How does a small protein grip a surface where oily side chains lie among carboxylates? Burying the first is favorable, while burying the second costs water that a polar partner must replace. This is the problem posed by a DUF2691 family protein from Flavobacterium, approached here with an arginine-rich, 86-residue minibinder.

Target: MIIKKIIIAGKSDETVLSITLKDILYCIDNPSSYKWNLLWIEGIGTYEDSILDFEAKINELNNGIQFEFDELIKLSDSMHQILELTLIADLKVEKLIRYETDTQMYKNCKYVIELIDSCFWEFTSSDINTIEIIKQKFDGVFDVENVNFLSL

Starting binder: RLELRFELLRRLRRRARGRSGRRRRRRRELLRAARLALAADFEAFRAVVEQYVAEFGEPFDEDEVEEEYRRNSEPAKEIYDALRAQ

The predicted pose of the binder on its target:
Amino acid sequence: MIIKKIIIAGKSDETVLSITLKDILYCIDNPSSYKWNLLWIEGIGTYEDSILDFEAKINELNNGIQFEFDELIKLSDSMHQILELTLIADLKVEKLIRYETDTQMYKNCKYVIELIDSCFWEFTSSDINTIEIIKQKFDGVFDVENVNFLSL
Amino acid sequence: RLELRFELLRRLRRRARGRSGRRRRRRRELLRAARLALAADFEAFRAVVEQYVAEFGEPFDEDEVEEEYRRNSEPAKEIYDALRAQ
Repeated sequence: MIIKKIIIAGKSDETVLSITLKDILYCIDNPSSYKWNLLWIEGIGTYEDSILDFEAKINELNNGIQFEFDELIKLSDSMHQILELTLIADLKVEKLIRYETDTQMYKNCKYVIELIDSCFWEFTSSDINTIEIIKQKFDGVFDVENVNFLSL
Repeated sequence: RLELRFELLRRLRRRARGRSGRRRRRRRELLRAARLALAADFEAFRAVVEQYVAEFGEPFDEDEVEEEYRRNSEPAKEIYDALRAQ
């Protein structure tokens, strides 16, 4: 099984990434068939009555909170700016836990979607077809192995 | 539209020292606390950053801390005030 990671940085002239969680999720074939756990979120928005209380709740729970796909879309639409996010998906709900290492998380989850400091997405999956769709759809998409993103 | 633009906090996150879930979660908790402190005051922000760098073995740079606060404190206060007024 080949697992790839890409960075989705968007256009270089943007100060804040315009590519949303919804934009990425819509690249996945049949996304409602997966189980989705949100392990971490920090942001600014109108999701729930208090985004700060919502963040605290998710971030304190052992395995985060399970979301239906439609609720992920609602979350994406309600956020003014997402600062940090960790979202995992798999067919098997028992794989949707907080792993001790990132390597374990990437190996065990069908999808791992991360937002880093409001600046870029990291998308990790064995679903090579979705990765190719993402590369074709968005600007500023790089393979981790082929791009030294940190040398800029 | 007001947006937060981190440079110091982004760099601190990228300088990961380990991949354990416990240390990763602690790192993110401290960085979250630092981001919230941007809406409070400089002393609060500085204190959380000092705690982070001490806990994870990073150098402390007063000029970077001051610049990060100046860049983000006003937008952070405005954004959080608007959200709380809803």

All structures and outcomes are computed, with each effect inferred by comparing predicted interfaces, and nothing is measured.

## Step 1: R13H

Binder Arg13, in helix 1, packs against target Glu84 and forms a salt bridge with it. What does R13H do?

The replacement is predicted to be neutral, so the starting design stays. His13 hydrogen-bonds to Glu84 and target Asp117 and rests against the latter, perhaps making up for the lost bridge.

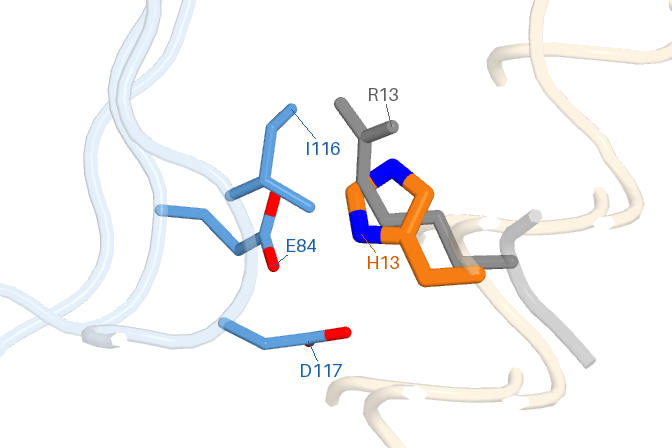
R13H near Glu84, Ile116 and Asp117, with the old side chain gray, the new one orange and target residues blue. These views use one predicted model apiece and draw its polar contacts as dashes; the text counts only contacts that most of the models share.

## Step 2: E3R

Binder Glu3, in the N-terminal loop, lies against target Val16. Does reversing its charge with E3R matter?

The ranking hardly moves. Arg3 keeps Val16 and reaches target His80 and Gln81, while binder Arg1 loses its hydrogen bond to the His80 backbone. Charge seems unimportant here.

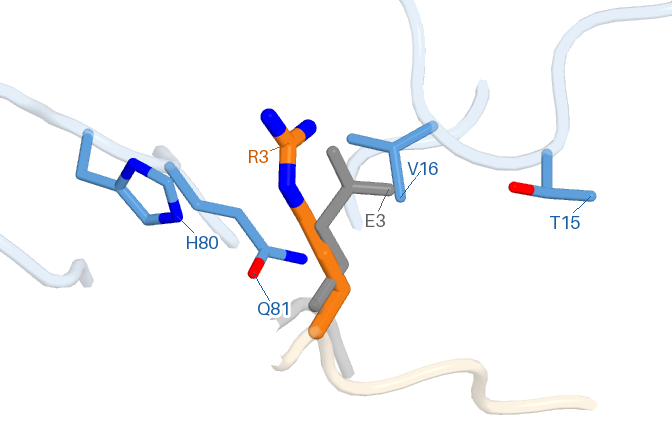
E3R with target Val16, His80 and Gln81.

## Step 3: R13V

What if R13V removes all polarity from binder Arg13, the partner of target Glu84?

The design ranks about the same. The pose shifts, and Val13 settles against target Ile116 and Asp117. As with histidine, other contacts appear able to stand in for the salt bridge.

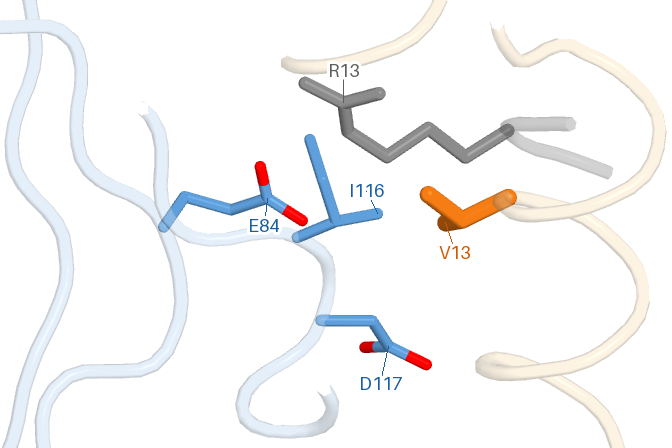
R13V with target Glu84, Ile116 and Asp117.

## Step 4: R28M, R35N, L83N

In binder helix 2, Arg28 touches target Trp40, Glu84 and Thr86, and Arg35 pairs with target Glu42. In helix 4, binder Leu83 covers target Ile44 and Gly45. How do R28M, R35N and L83N fare together?

They rank worse, and the binder has no reliable placement. Losing polar bonds or nonpolar cover could be responsible, but the three effects cannot be separated.

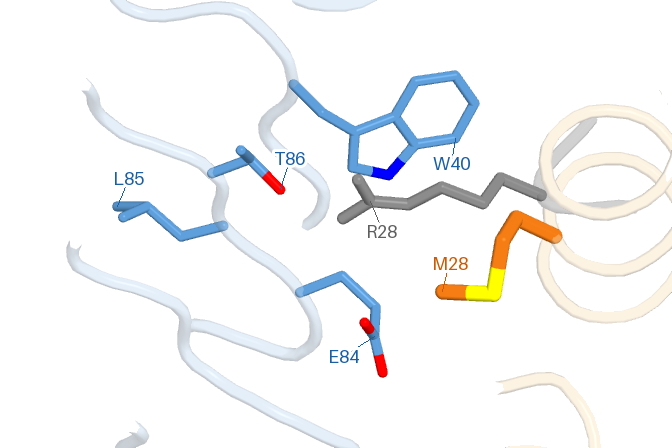
R28M with target Trp40, Glu84 and Thr86.

## Step 5: R19E

Binder Arg19, in the loop between helices 1 and 2, only grazes target Glu100. What follows from R19E?

It ranks better and becomes the running best. Glu19 has no lasting target contact, and binder Arg1 lets go of target His80, so contacts do not explain the gain. An acid might ease repulsion within this arginine-crowded loop.

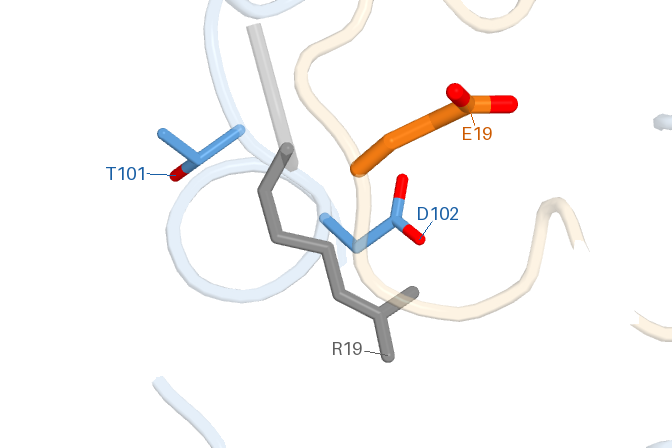
R19E with target Thr101 and Asp102.

## Step 6: S20D

Next door, binder Ser20 also brushes target Glu100. How does S20D compare?

This replacement is predicted to be deleterious. Asp20 lies at the fringe of target Glu100 and Thr101, where like charges may repel.

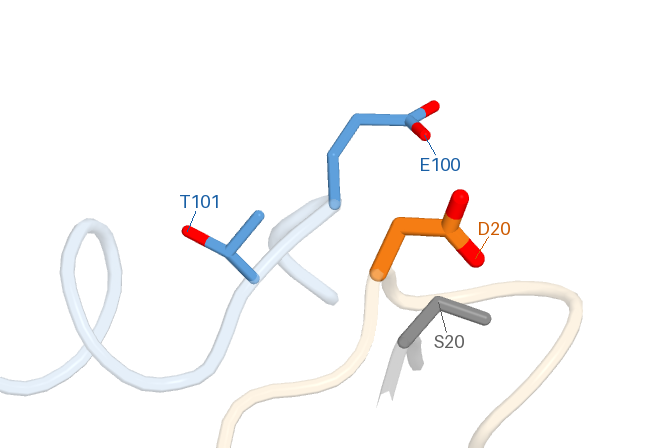
S20D with target Glu100 and Thr101.

## Step 7: L36S

Binder Leu36, in helix 2, now makes only glancing contact with target Leu52. What is the effect of L36S?

The design ranks lower, and its pose becomes uncertain. So light a contact hardly accounts for that; leucine may also support the helix, which serine favors less.

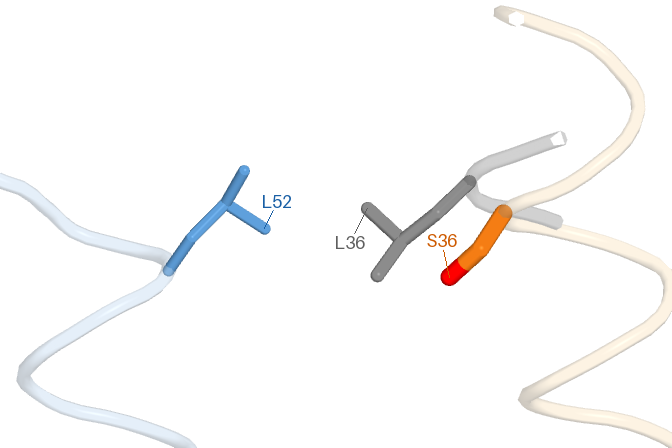
L36S with target Leu52.

## Step 8: R17L

Binder Arg17, in helix 1, has no consistent target partner. Does R17L change anything?

The ranking is essentially unchanged. Leu17 finds no partner either, which probably explains the indifference.

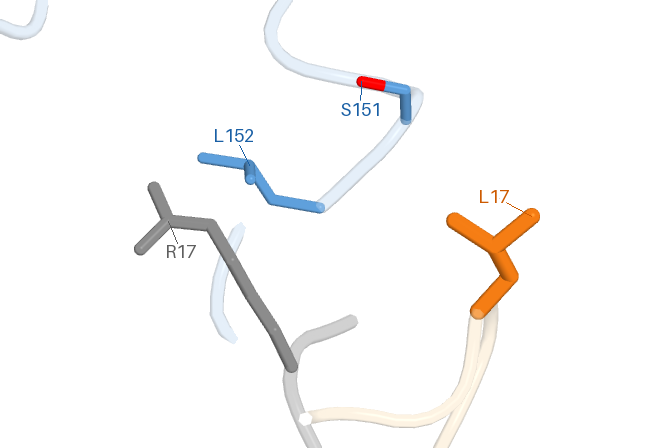
R17L with target Ser151 and Leu152, the old binder laid onto the new pose.

## Step 9: L2R

Binder Leu2 just reaches target His80 from the N-terminal loop. How does L2R fare?

It ranks worse. Arg2 makes a backbone hydrogen bond to His80, something leucine also does in the starting design, and the contacts leave the decline unexplained.

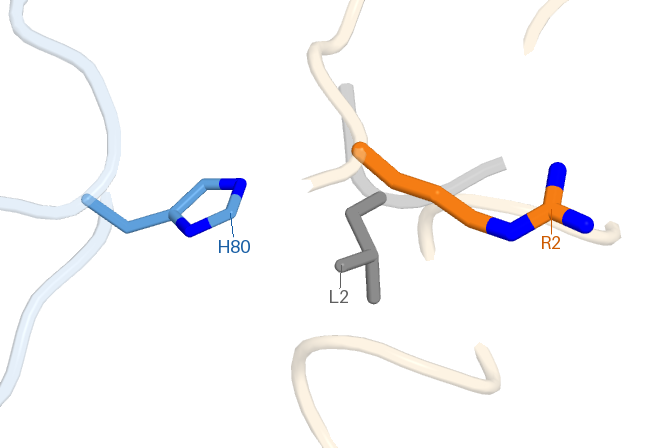
L2R with target His80.

## Step 10: R1L, E7P, I79V

Binder Arg1 and Glu7 hold no steady target contacts, while Ile79 in helix 4 sits on target Ile44. What comes of combining R1L, E7P and I79V?

The trio ranks higher and is carried forward. Leu1 packs against target Ile44 and His80, Val79 retains Ile44, and Pro7 stays clear of the target. Binder Arg10 also gains a salt bridge to target Asp117. Extra nonpolar cover or a proline-stiffened start to helix 1 could help, but no single replacement can be credited.

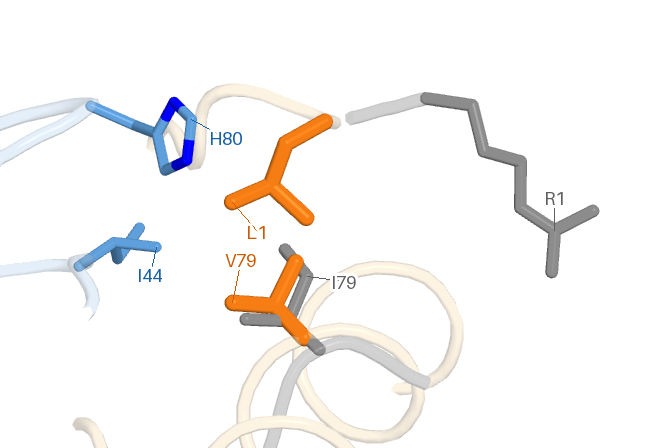
R1L and I79V with target Ile44 and His80, the old binder laid onto the new pose.

## Step 11: R28Q

Binder Arg28 lies against target Trp40 and Glu84, bridging to Glu84 and hydrogen-bonding to target Thr86. What does R28Q do on its own?

It is predicted to be beneficial and joins the running best. Gln28 gives up Glu84 but keeps Trp40 and the bond to Thr86. A smaller, uncharged side chain may fit here at a lower cost in shed water.

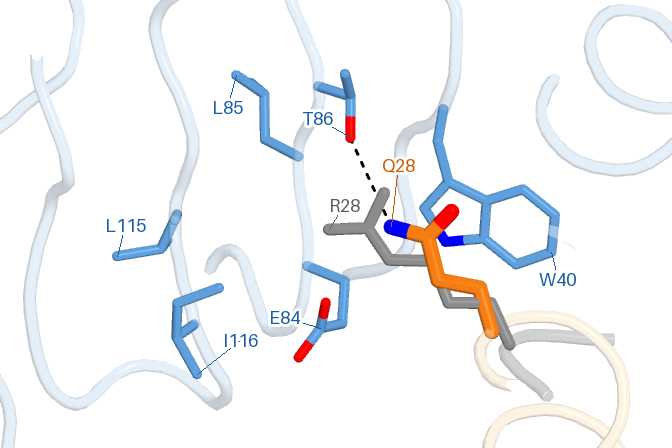
R28Q with target Trp40, Glu84 and Thr86.

## Step 12: Q28N

Binder Gln28 touches target Trp40 and bonds to Thr86. What happens when Q28N shortens it?

The two rank about level, and glutamine stays. Asn28 keeps Trp40 without the hydrogen bond, suggesting that the bond is dispensable and a compact amide beside the ring is enough.

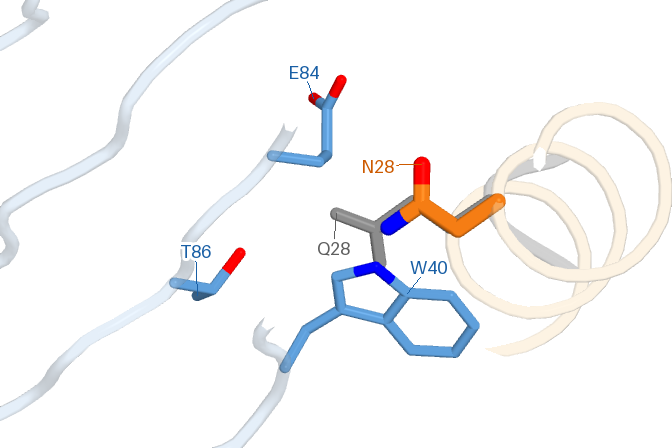
Q28N with target Trp40, Glu84 and Thr86.

## Step 13: E3H

Binder Glu3 now rests on target Val16 and His80. Does E3H make a difference?

No clear change is predicted. His3 adds target Gln81, as arginine does, and again the wider reach brings no advantage.

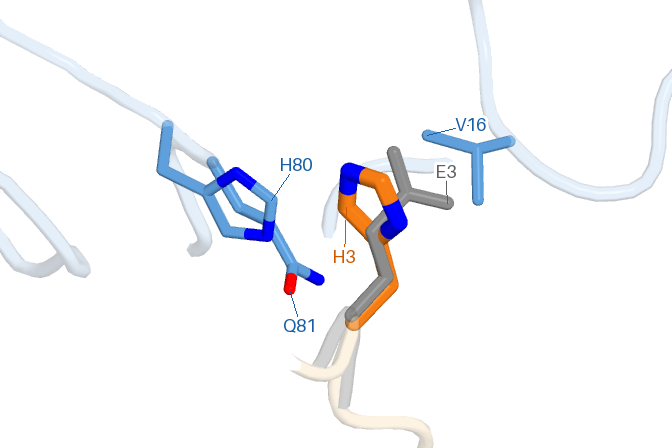
E3H with target Val16, His80 and Gln81.

## Step 14: Q28H, R32H, Y80H

Binder Gln28 meets target Trp40 and Thr86. Binder Arg32 lies across target Trp40 and Glu42, bonds to the Leu52 backbone and pairs with Glu55, while binder Tyr80 covers that same Leu52. How do Q28H, R32H and Y80H rank together?

Far worse, with no dependable pose. Histidine lacks arginine's reach and steady charge and is more polar than tyrosine, though any of the three replacements could be at fault.

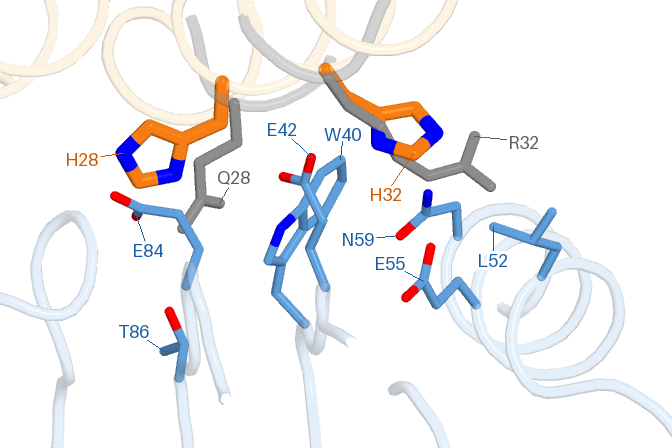
R32H and Q28H with target Trp40, Glu42, Leu52, Glu55 and Thr86, the variant laid onto the earlier design's pose.

## Step 15: E29I

Binder Glu29, in helix 2, leans on target Trp40. What does the nonpolar replacement E29I bring?

The design ranks much lower and cannot be placed with confidence. Branched isoleucine may fit poorly beside the ring, or the glutamate may be needed to steady its arginine-rich helix.

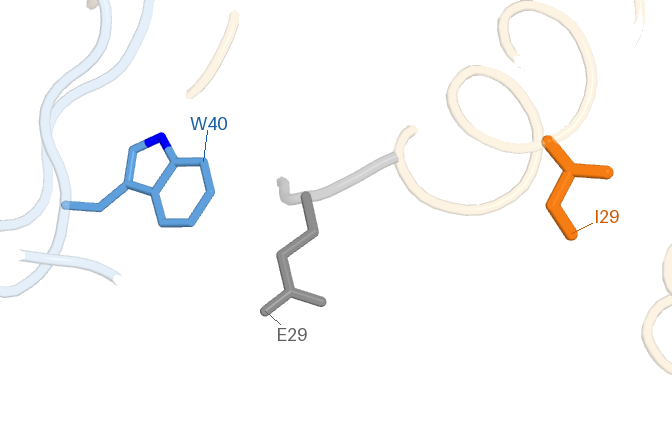
E29I with target Trp40, the variant laid onto the earlier design's pose.

## Step 16: Q86F

The binder's C-terminal Gln86 hydrogen-bonds to the backbone of target Gly45. What is the result of Q86F?

It is predicted to be strongly deleterious. Phe86 only skims target Asp49. Its ring cannot supply the hydrogen bond and probably gains little burial in exchange.

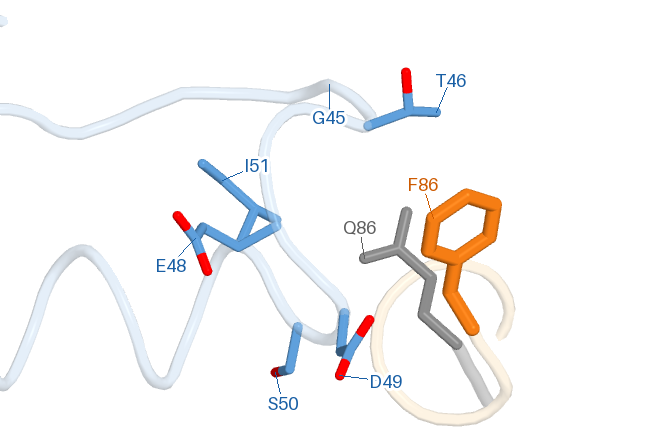
Q86F with target Gly45, Thr46 and Asp49.

## Step 17: L83M

Binder Leu83 nestles among target Ile44, Ile51 and Leu52. How does L83M compare?

The replacement is predicted to be neutral, so leucine remains. Met83 touches the same residues, and this patch apparently accepts either nonpolar shape.

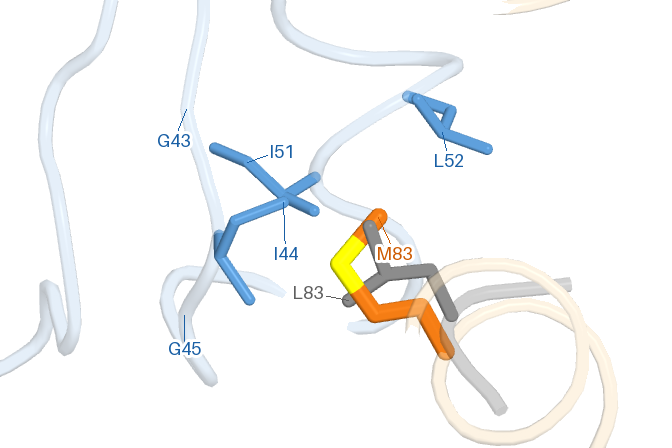
L83M with target Ile44, Ile51 and Leu52.

## Step 18: R25H

Binder Arg25, in helix 2, bonds to the backbone of target Asn59 and presses against the like-charged target Arg98. What does R25H do?

It ranks better and is kept. His25 preserves both contacts and adds target Trp40, while several contacts elsewhere rearrange. A mostly uncharged ring likely relieves the repulsion from Arg98 while adding packing.

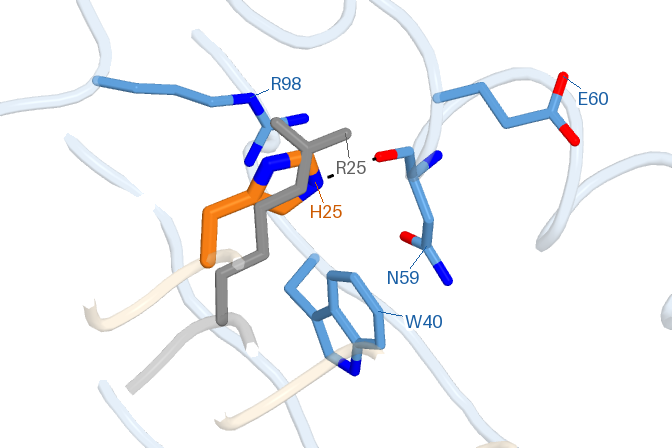
R25H with target Trp40, Asn59 and Arg98.

The best design overall carries R1L, E7P, R19E, R25H, R28Q and I79V. It ranks far better than the start, and its interface is predicted with confidence.

Final binder: LLELRFPLLRRLRRRARGESGRRRHRRQELLRAARLALAADFEAFRAVVEQYVAEFGEPFDEDEVEEEYRRNSEPAKEVYDALRAQ

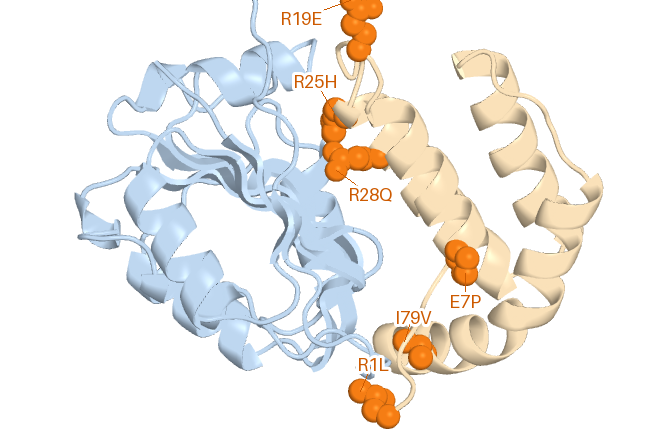
The final complex, target pale blue and binder pale orange, with side chains that differ from the start as orange spheres.

## What the target wants

Around target Trp40, the predictions favor histidine at binder position 25, a neutral amide at 28 and glutamate at 29. On the patch formed by target Ile44, Ile51 and Leu52, they favor nonpolar cover: leucine or methionine at binder position 83, flanked by Val79 and Tyr80. Binder Leu2, Leu36 and Gln86 are also preferred to the alternatives tried.

In the final model, binder Arg10, Arg24, Arg32 and Arg35 pair with target Asp117, Asp102, Glu55 and Glu42 respectively, although none is tested alone. Binder positions 3, 13 and 17 appear tolerant.

The predictions argue against positive charge beside target Arg98, an acid at binder position 20 near target Glu100, and nonpolar replacements such as Ile29 and Phe86. A salt bridge is not automatically worth keeping, since the binder ranks higher with Gln28 than with Arg28 paired to target Glu84.